Target, UPF0303 protein YPA_2026 from Yersinia pestis bv. Antiqua: MNLQQQLAYCQQHQQRLQLRHFDNETAWQLGEKIKRQAEKQGVALAIDITVNHQTLFSYAMAGTCAENQDWLRRKRNVVELLSTSSYAAGLMLQQRETSLDARYGVSLRDYAALGGAFPLQIKQAGIIGSVNVSGAPHLDDHNLLLQVLADFVGLPTGSIELLTPLTPLSA

Starting design, an 84-residue minibinder: DAFTLKELLKLKDYLLKKYPEADTFRRIMNKIEKDYDEKKAAGNADEERLKLLLEQNIFVFIENRGLQDVPEVAEPYKRFMRRR

Here is the predicted structure of the unmutated complex.
């Protein structure tokens, strides 16, 4: 994929990956599915689901550390700032050839535009929080969230296109 | 362990030399360094900001292109991931 294709898919995914309902039990169920998917993929993730600045789910898989928690916070802050996935924010910054601090006046110590944070959006109610992971390469973190959310909202298997790496060097 | 500025600049120079077609990455790196150099000339250097910008853009480039196993990149990448 090129940068424009990945941006277009990010917009489509955010529109399609909306929930009908969300409560504390939903946060438990979603967090458990993320953990199970990470286990299937053989990756160790720190996992966070935050709604209105309240953590409703937090789990640190064995092999993660305190720095993963700092990465979760910094990626979550991007979702709260921009109302997009932290992956899409990174693409937008590359497209505009700028940085979070230059464009938005925020500290890079508190914000990181890398994949692994996704807006938690309720149909007809908007964004209420975020679902966040840290521990794998940033595209893999982002695609794991896409896959789990697509299944969680009841989309058919393969109905969304996961992101592929940006244009290969030889292509 | 945290990267020094020298380590990040060396890795950036390696990537720019090895991947000369990476125009977006090159333009972003040039803007980051130009802005730092201008601020340094005005007595307003911020080395920590430069390190954060370099670190994030370098390792995003590495991940976006699947370069994690390239011999010259593999050790720095593992070091970055231990902190991530």
């Amino acid at each position: 994929m090129n940068l424009q294709q990945q941006l277009a898919y990010c917009q489509q995914h955010q529109q399609r990956l909306q929930l009908r309902h969300f409560d504390n039990e939903t946060a438990w169920q979603l967090g458990e599915k993320i953990k199970r998917q990470a286990e299937k993929q053989g990756v160790a993730l720190a996992i966070d689901i935050t709604v209105n600045h309240q953590t409703l789910f937090s789990y640190a898989m064995a092999g993660t550390c305190a720095e993963n928690q700092d990465w979760l916070r910094r990626k979550r802050n991007v979702v709260e700032l921009l109302s997009t996935s932290s992956y899409a924010a990174g693409l937008m910054l590359q497209q505009r050839e700028t940085s979070l601090d230059a464009r938005y006046g925020v500290s890079l110590r508190d914000y990181a535009a890398l994949g692994g944070a996704f807006p938690l959006q309720i149909k007809q109610a908007g964004i209420i929080g975020s679902v966040n992971v840290s521990g794998a390469p940033h595209l893999d973190d982002h695609n794991l969230l896409l896959q789990v959310l697509a299944d969680f909202v009841g989309l058919p298997t393969g109905s969304i296109e996961l992101l592929t790496p940006l244009t290969p060097l030889s292509a | 362990d945290a990267f020094t500025l020298k380590e990040l600049l060396k890795l950036k120079d390696y990537l720019l030399k090895k991947y000369p077609e990476a125009d977006t990455f090159r333009r972003i790196m040039n803007k980051i360094e130009k802005d730092y150099d201008e601020k340094k000339a005005a007595g307003n250097a911020d080395e920590e900001r430069l390190k954060l910008l370099l670190e994030q853009n370098i390792f995003v480039f590495i991940e976006n292109r699947g370069l994690q196993d390239v011999p010259e990149v593999a050790e720095p990448y593992k070091r970055f991931m231990r902190r991530r």

The site combines charged target residues (E67, E97, D101) with nonpolar surface at W71, L108, L114 and L166. Binder helix 2 meets target E97, helix 3 runs past L108, L114 and H138 to L166, and helix 4 and the tail lie against W71 and E67. Every structure and binding outcome here is computed, and nothing has been measured. Each variant is built on the baseline, the best design so far.

The variant combining L52F, E63Y and R83N is predicted to bind far less tightly than the starting design. Beforehand, binder L52 rests on target L108 and R109, binder E63 hydrogen-bonds to the backbone of target H138, and binder R83 forms a salt bridge with target E67. The variant cannot be placed reliably on the target, so its contacts cannot show which change is responsible. All three are dropped.

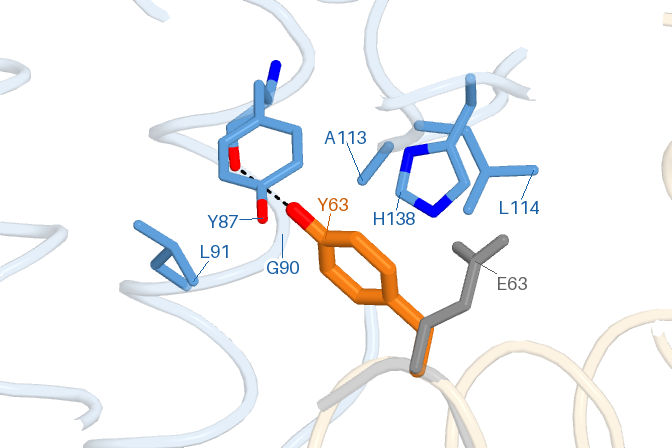
E63Y near target Y87, L114 and H138, with the old binder overlaid on the new pose (old side chain gray, new orange, target residues blue). The close-ups each come from a single predicted structure, whose polar contacts are dashed; the text goes by what most predictions agree on, which may be fewer bonds.

N64Q seems binding-neutral in the prediction. This helix 3 residue keeps its backbone hydrogen bond and packing with target L166, while the longer amide switches its hydrogen bond from target H138 to Q94. That looks like an even trade, and the baseline stays.

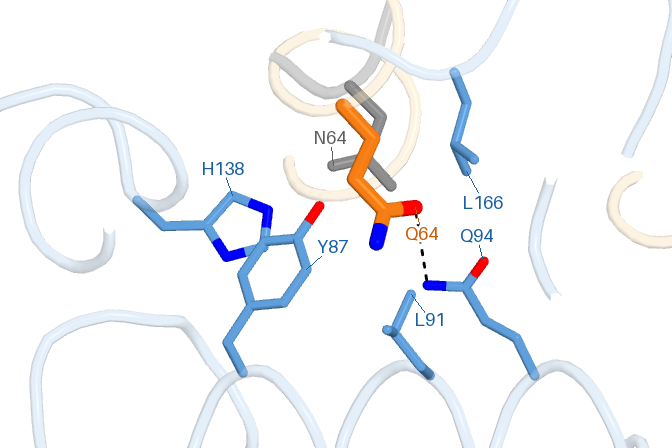
N64Q with target Q94, H138 and L166.

One would expect the variant with Q56F, N64Q and R65N to bind about as tightly as the baseline. On helix 3, F56 lies against target A113 and L114, which Q56 only grazes. Q64 again reaches target Q94, and N65 hydrogen-bonds to the backbone of target L169. The added contacts bring no clear net gain, and none of the changes is kept.

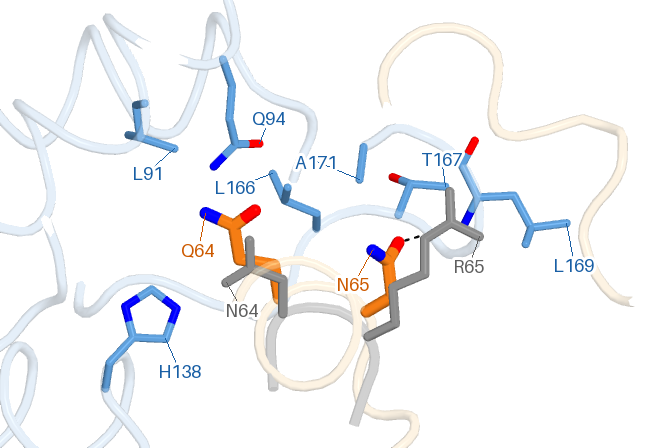
N64Q and R65N with target Q94, H138, L166 and L169.

Modelling R65F gives greatly improved binding. The arginine, at the end of helix 3, only brushes target T167 and L169. Phenylalanine settles against target L166 and L169, and binder F61 also gains contact with L169. These leucines in the target's C-terminal stretch probably suit a nonpolar ring much better than a flexible, charged side chain. R65F enters the baseline.

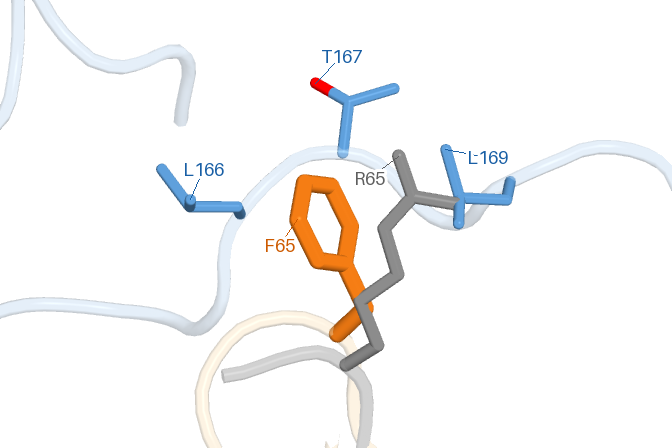
R65F with target L166, T167 and L169.

With N64Q on this new baseline, the binder is predicted to bind about as tightly as before. The amide again exchanges a hydrogen bond to target H138 for one to Q94 and holds on to L166. Having F65 next door does not appear to alter the trade, so N64 stays.

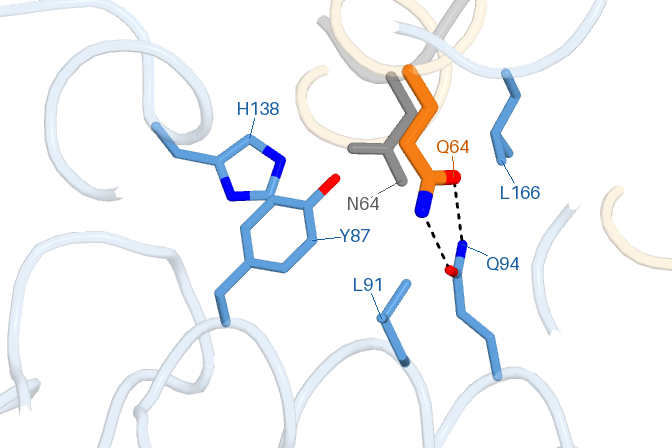
N64Q with target Y87, Q94, H138 and L166.

The variant carrying T24I, V60A and F65H is computed to bind slightly more tightly. On helix 2, I24 touches target Q94 as threonine does, while on helix 3 the smaller A60 gives up most of its contact with target L114. H65 preserves the ring packing against target L166 and L169 and adds a hydrogen bond to the T167 backbone. That bond may help, but no change is tested alone. All three are carried forward.

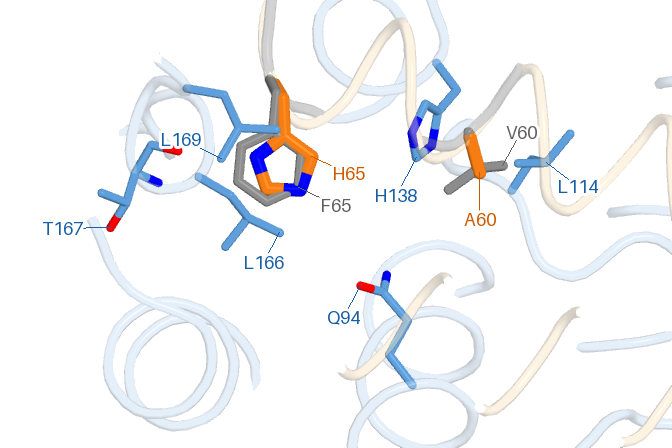
F65H and V60A with target L114, L166, T167 and L169.

M81Q looks neutral for predicted binding. The methionine on helix 4 lies against target A136 and P137, whereas glutamine hardly reaches P137. Either that packing is worth little or gains elsewhere offset it, including a salt bridge from binder E48 to target R109. The baseline keeps M81.

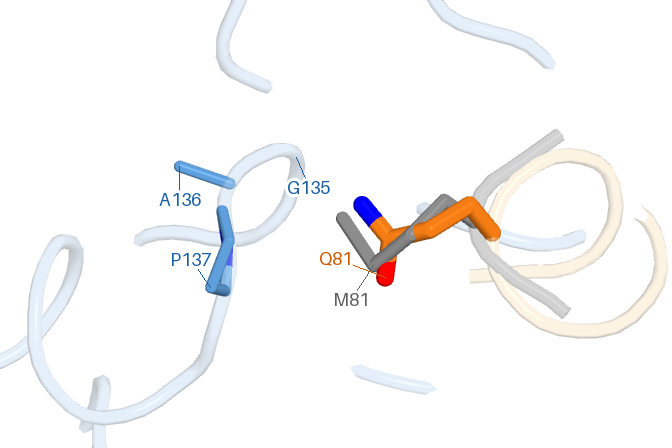
M81Q with target G135, A136 and P137.

E63V together with N64T is expected to weaken binding. V63 still touches target H138 but loses the glutamate's hydrogen bond to that backbone and its contact with P137. T64 retains target L166 and reaches Y87 and Q94. Both new residues are β-branched and may sit poorly in helix 3, though their effects cannot be separated. Neither is kept.

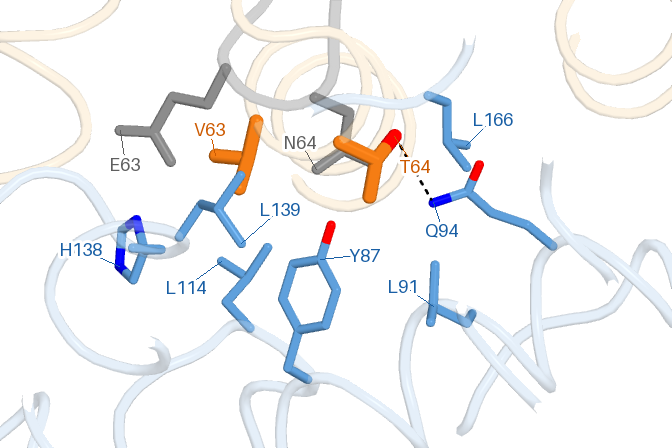
N64T and E63V with target Y87, Q94, H138 and L166.

For N64L, the model shows essentially unaltered binding. Leucine gives up the hydrogen bond to target H138, adds packing against Y87 and Q94, and keeps the backbone bond to L166. The position seems to accept polar and nonpolar side chains, perhaps because that backbone bond depends on neither. N64 remains.

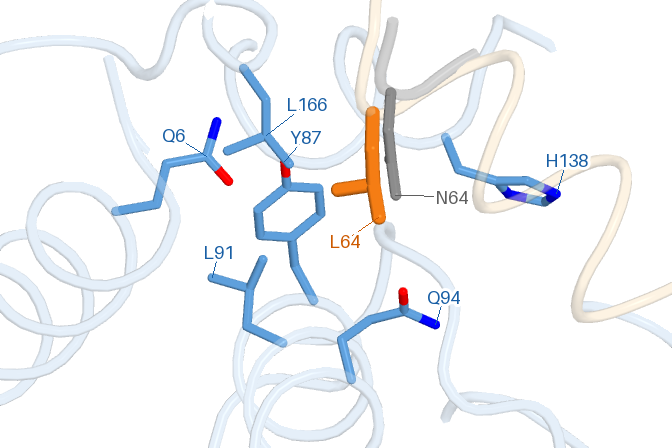
N64L with target Y87, Q94, H138 and L166.

With H65I, predicted binding appears about as tight as the baseline's. Isoleucine loses the hydrogen bond to target T167 and shifts from L169 to P168 while still covering L166. This suggests that covering the nonpolar stretch matters more than having a ring or that particular bond. H65 stays.

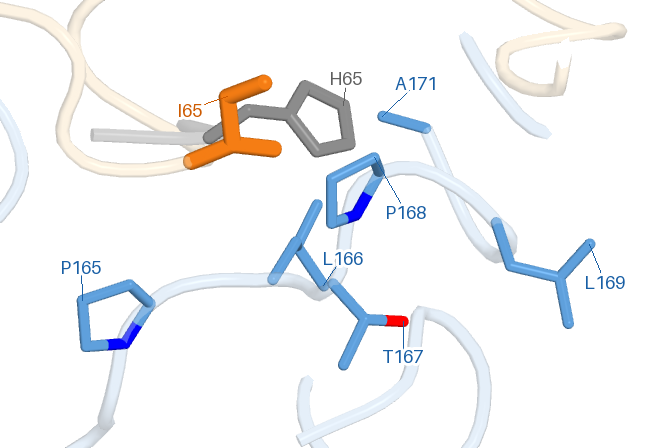
H65I with target L166, T167, P168 and L169.

The variant with Q56N, N64Q and V73H is predicted to bind less tightly. The shorter N56 loses its packing against target A112, Q64 makes its familiar switch to target Q94, and position 73 on helix 4 has no lasting target contact either way. Because N64Q alone is neutral on earlier baselines, suspicion falls on the other two changes, though neither is isolated. All are dropped.

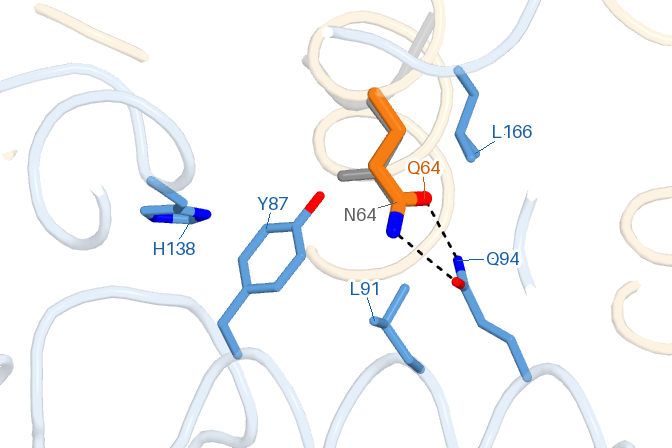
N64Q with target L91, Q94, H138 and L166.

E63G seems to help binding in the model. Glycine gives up the glutamate's packing against target P137 and H138 and its side-chain hydrogen bond. In return, the backbone of binder A60 bonds to target H138, binder Q56 bonds to the backbone of target L108, and binder I28 meets target Q94. Removing the side chain may let helix 3 seat better, despite glycine's usual cost in a helix. E63G joins the baseline.

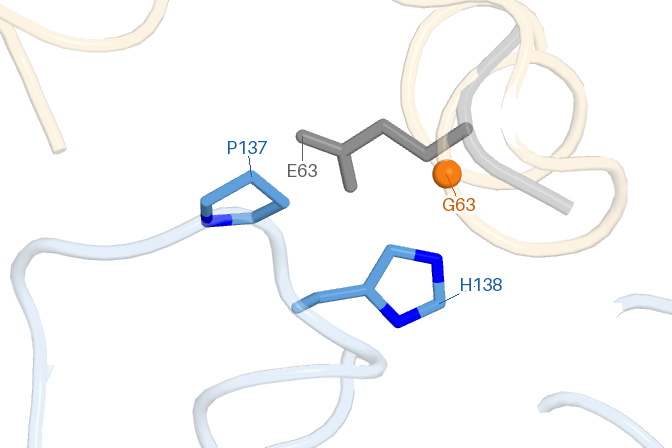
E63G with target P137 and H138.

One would expect F59Q with F80L to bind slightly more tightly. On helix 3, F59 only skims target H138, whereas Q59 lies against W71 and L114. On helix 4, L80 largely lets go of target W71, so contact with that ring appears to pass from one helix to the other. Binder Q56 also gains a hydrogen bond to the backbone of target Y111. The small gain belongs to the pair, and both are kept.

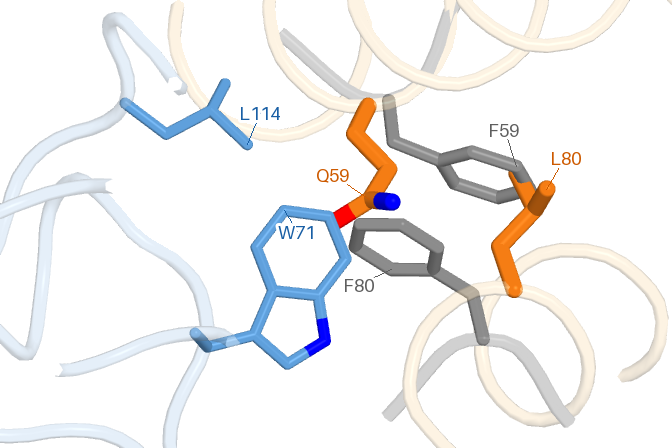
F59Q and F80L with target W71 and L114.

Modelling Y19L, G63N and L67M together gives severely impaired binding. Binder loop residue 19 moves from target L169 to P168, and binder E21 loses L169 too. Binder loop residue 67 makes no stable target contact before or after. N63 touches target P137 and H138 and hydrogen-bonds to the H138 and L139 backbones. Refilling position 63 or uncovering target L169 could explain the loss, but the two cannot be told apart. The baseline stands.

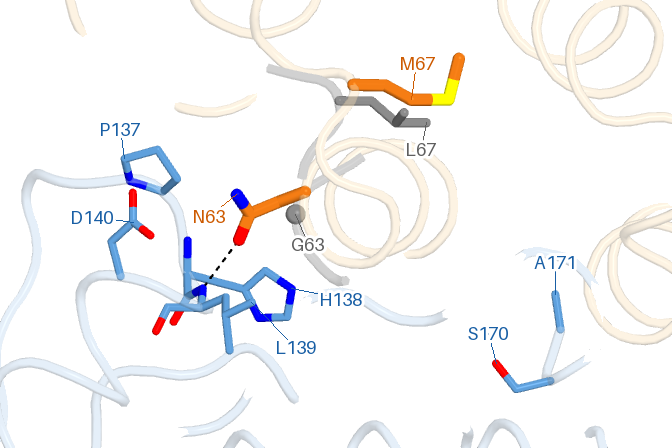
G63N and L67M with target P137, H138 and L139.

The best design overall carries T24I, F59Q, V60A, E63G, R65H and F80L, and is predicted to bind far more tightly than the start, with a confidently modelled interface.

Final sequence: DAFTLKELLKLKDYLLKKYPEADIFRRIMNKIEKDYDEKKAAGNADEERLKLLLEQNIQAFIGNHGLQDVPEVAEPYKRLMRRR

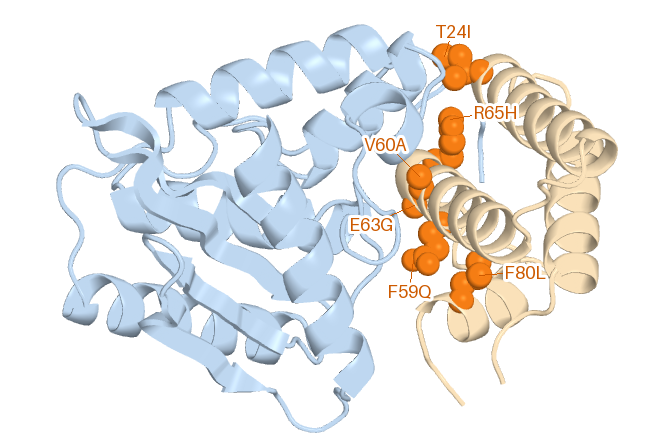
The final complex, with the target pale blue, the binder pale orange and side chains that differ from the start as orange spheres.

The predictions favor a binder whose helix 3 carries the interface. Position 65 wants an uncharged side chain that covers target L166 and its neighbors: phenylalanine gives the largest single-change gain, and histidine and isoleucine also serve. Position 63 does best as glycine, while position 64 accepts asparagine, glutamine or leucine, each keeping the backbone bond to target L166. Glutamine at 56 supplies hydrogen bonds to the target backbone, and glutamine at 59 covers target W71 and L114.

Binder L52 and L53 against target L108, and salt bridges from binder R27 and K31 to target E97 and from binder R49 to target D101, are present at both start and finish, though none is tested alone. The clearest thing to avoid is arginine at 65. Larger side chains at 63, β-branched residues at both 63 and 64, and a shortened residue 56 also look unfavorable, although much of that evidence comes from combined changes.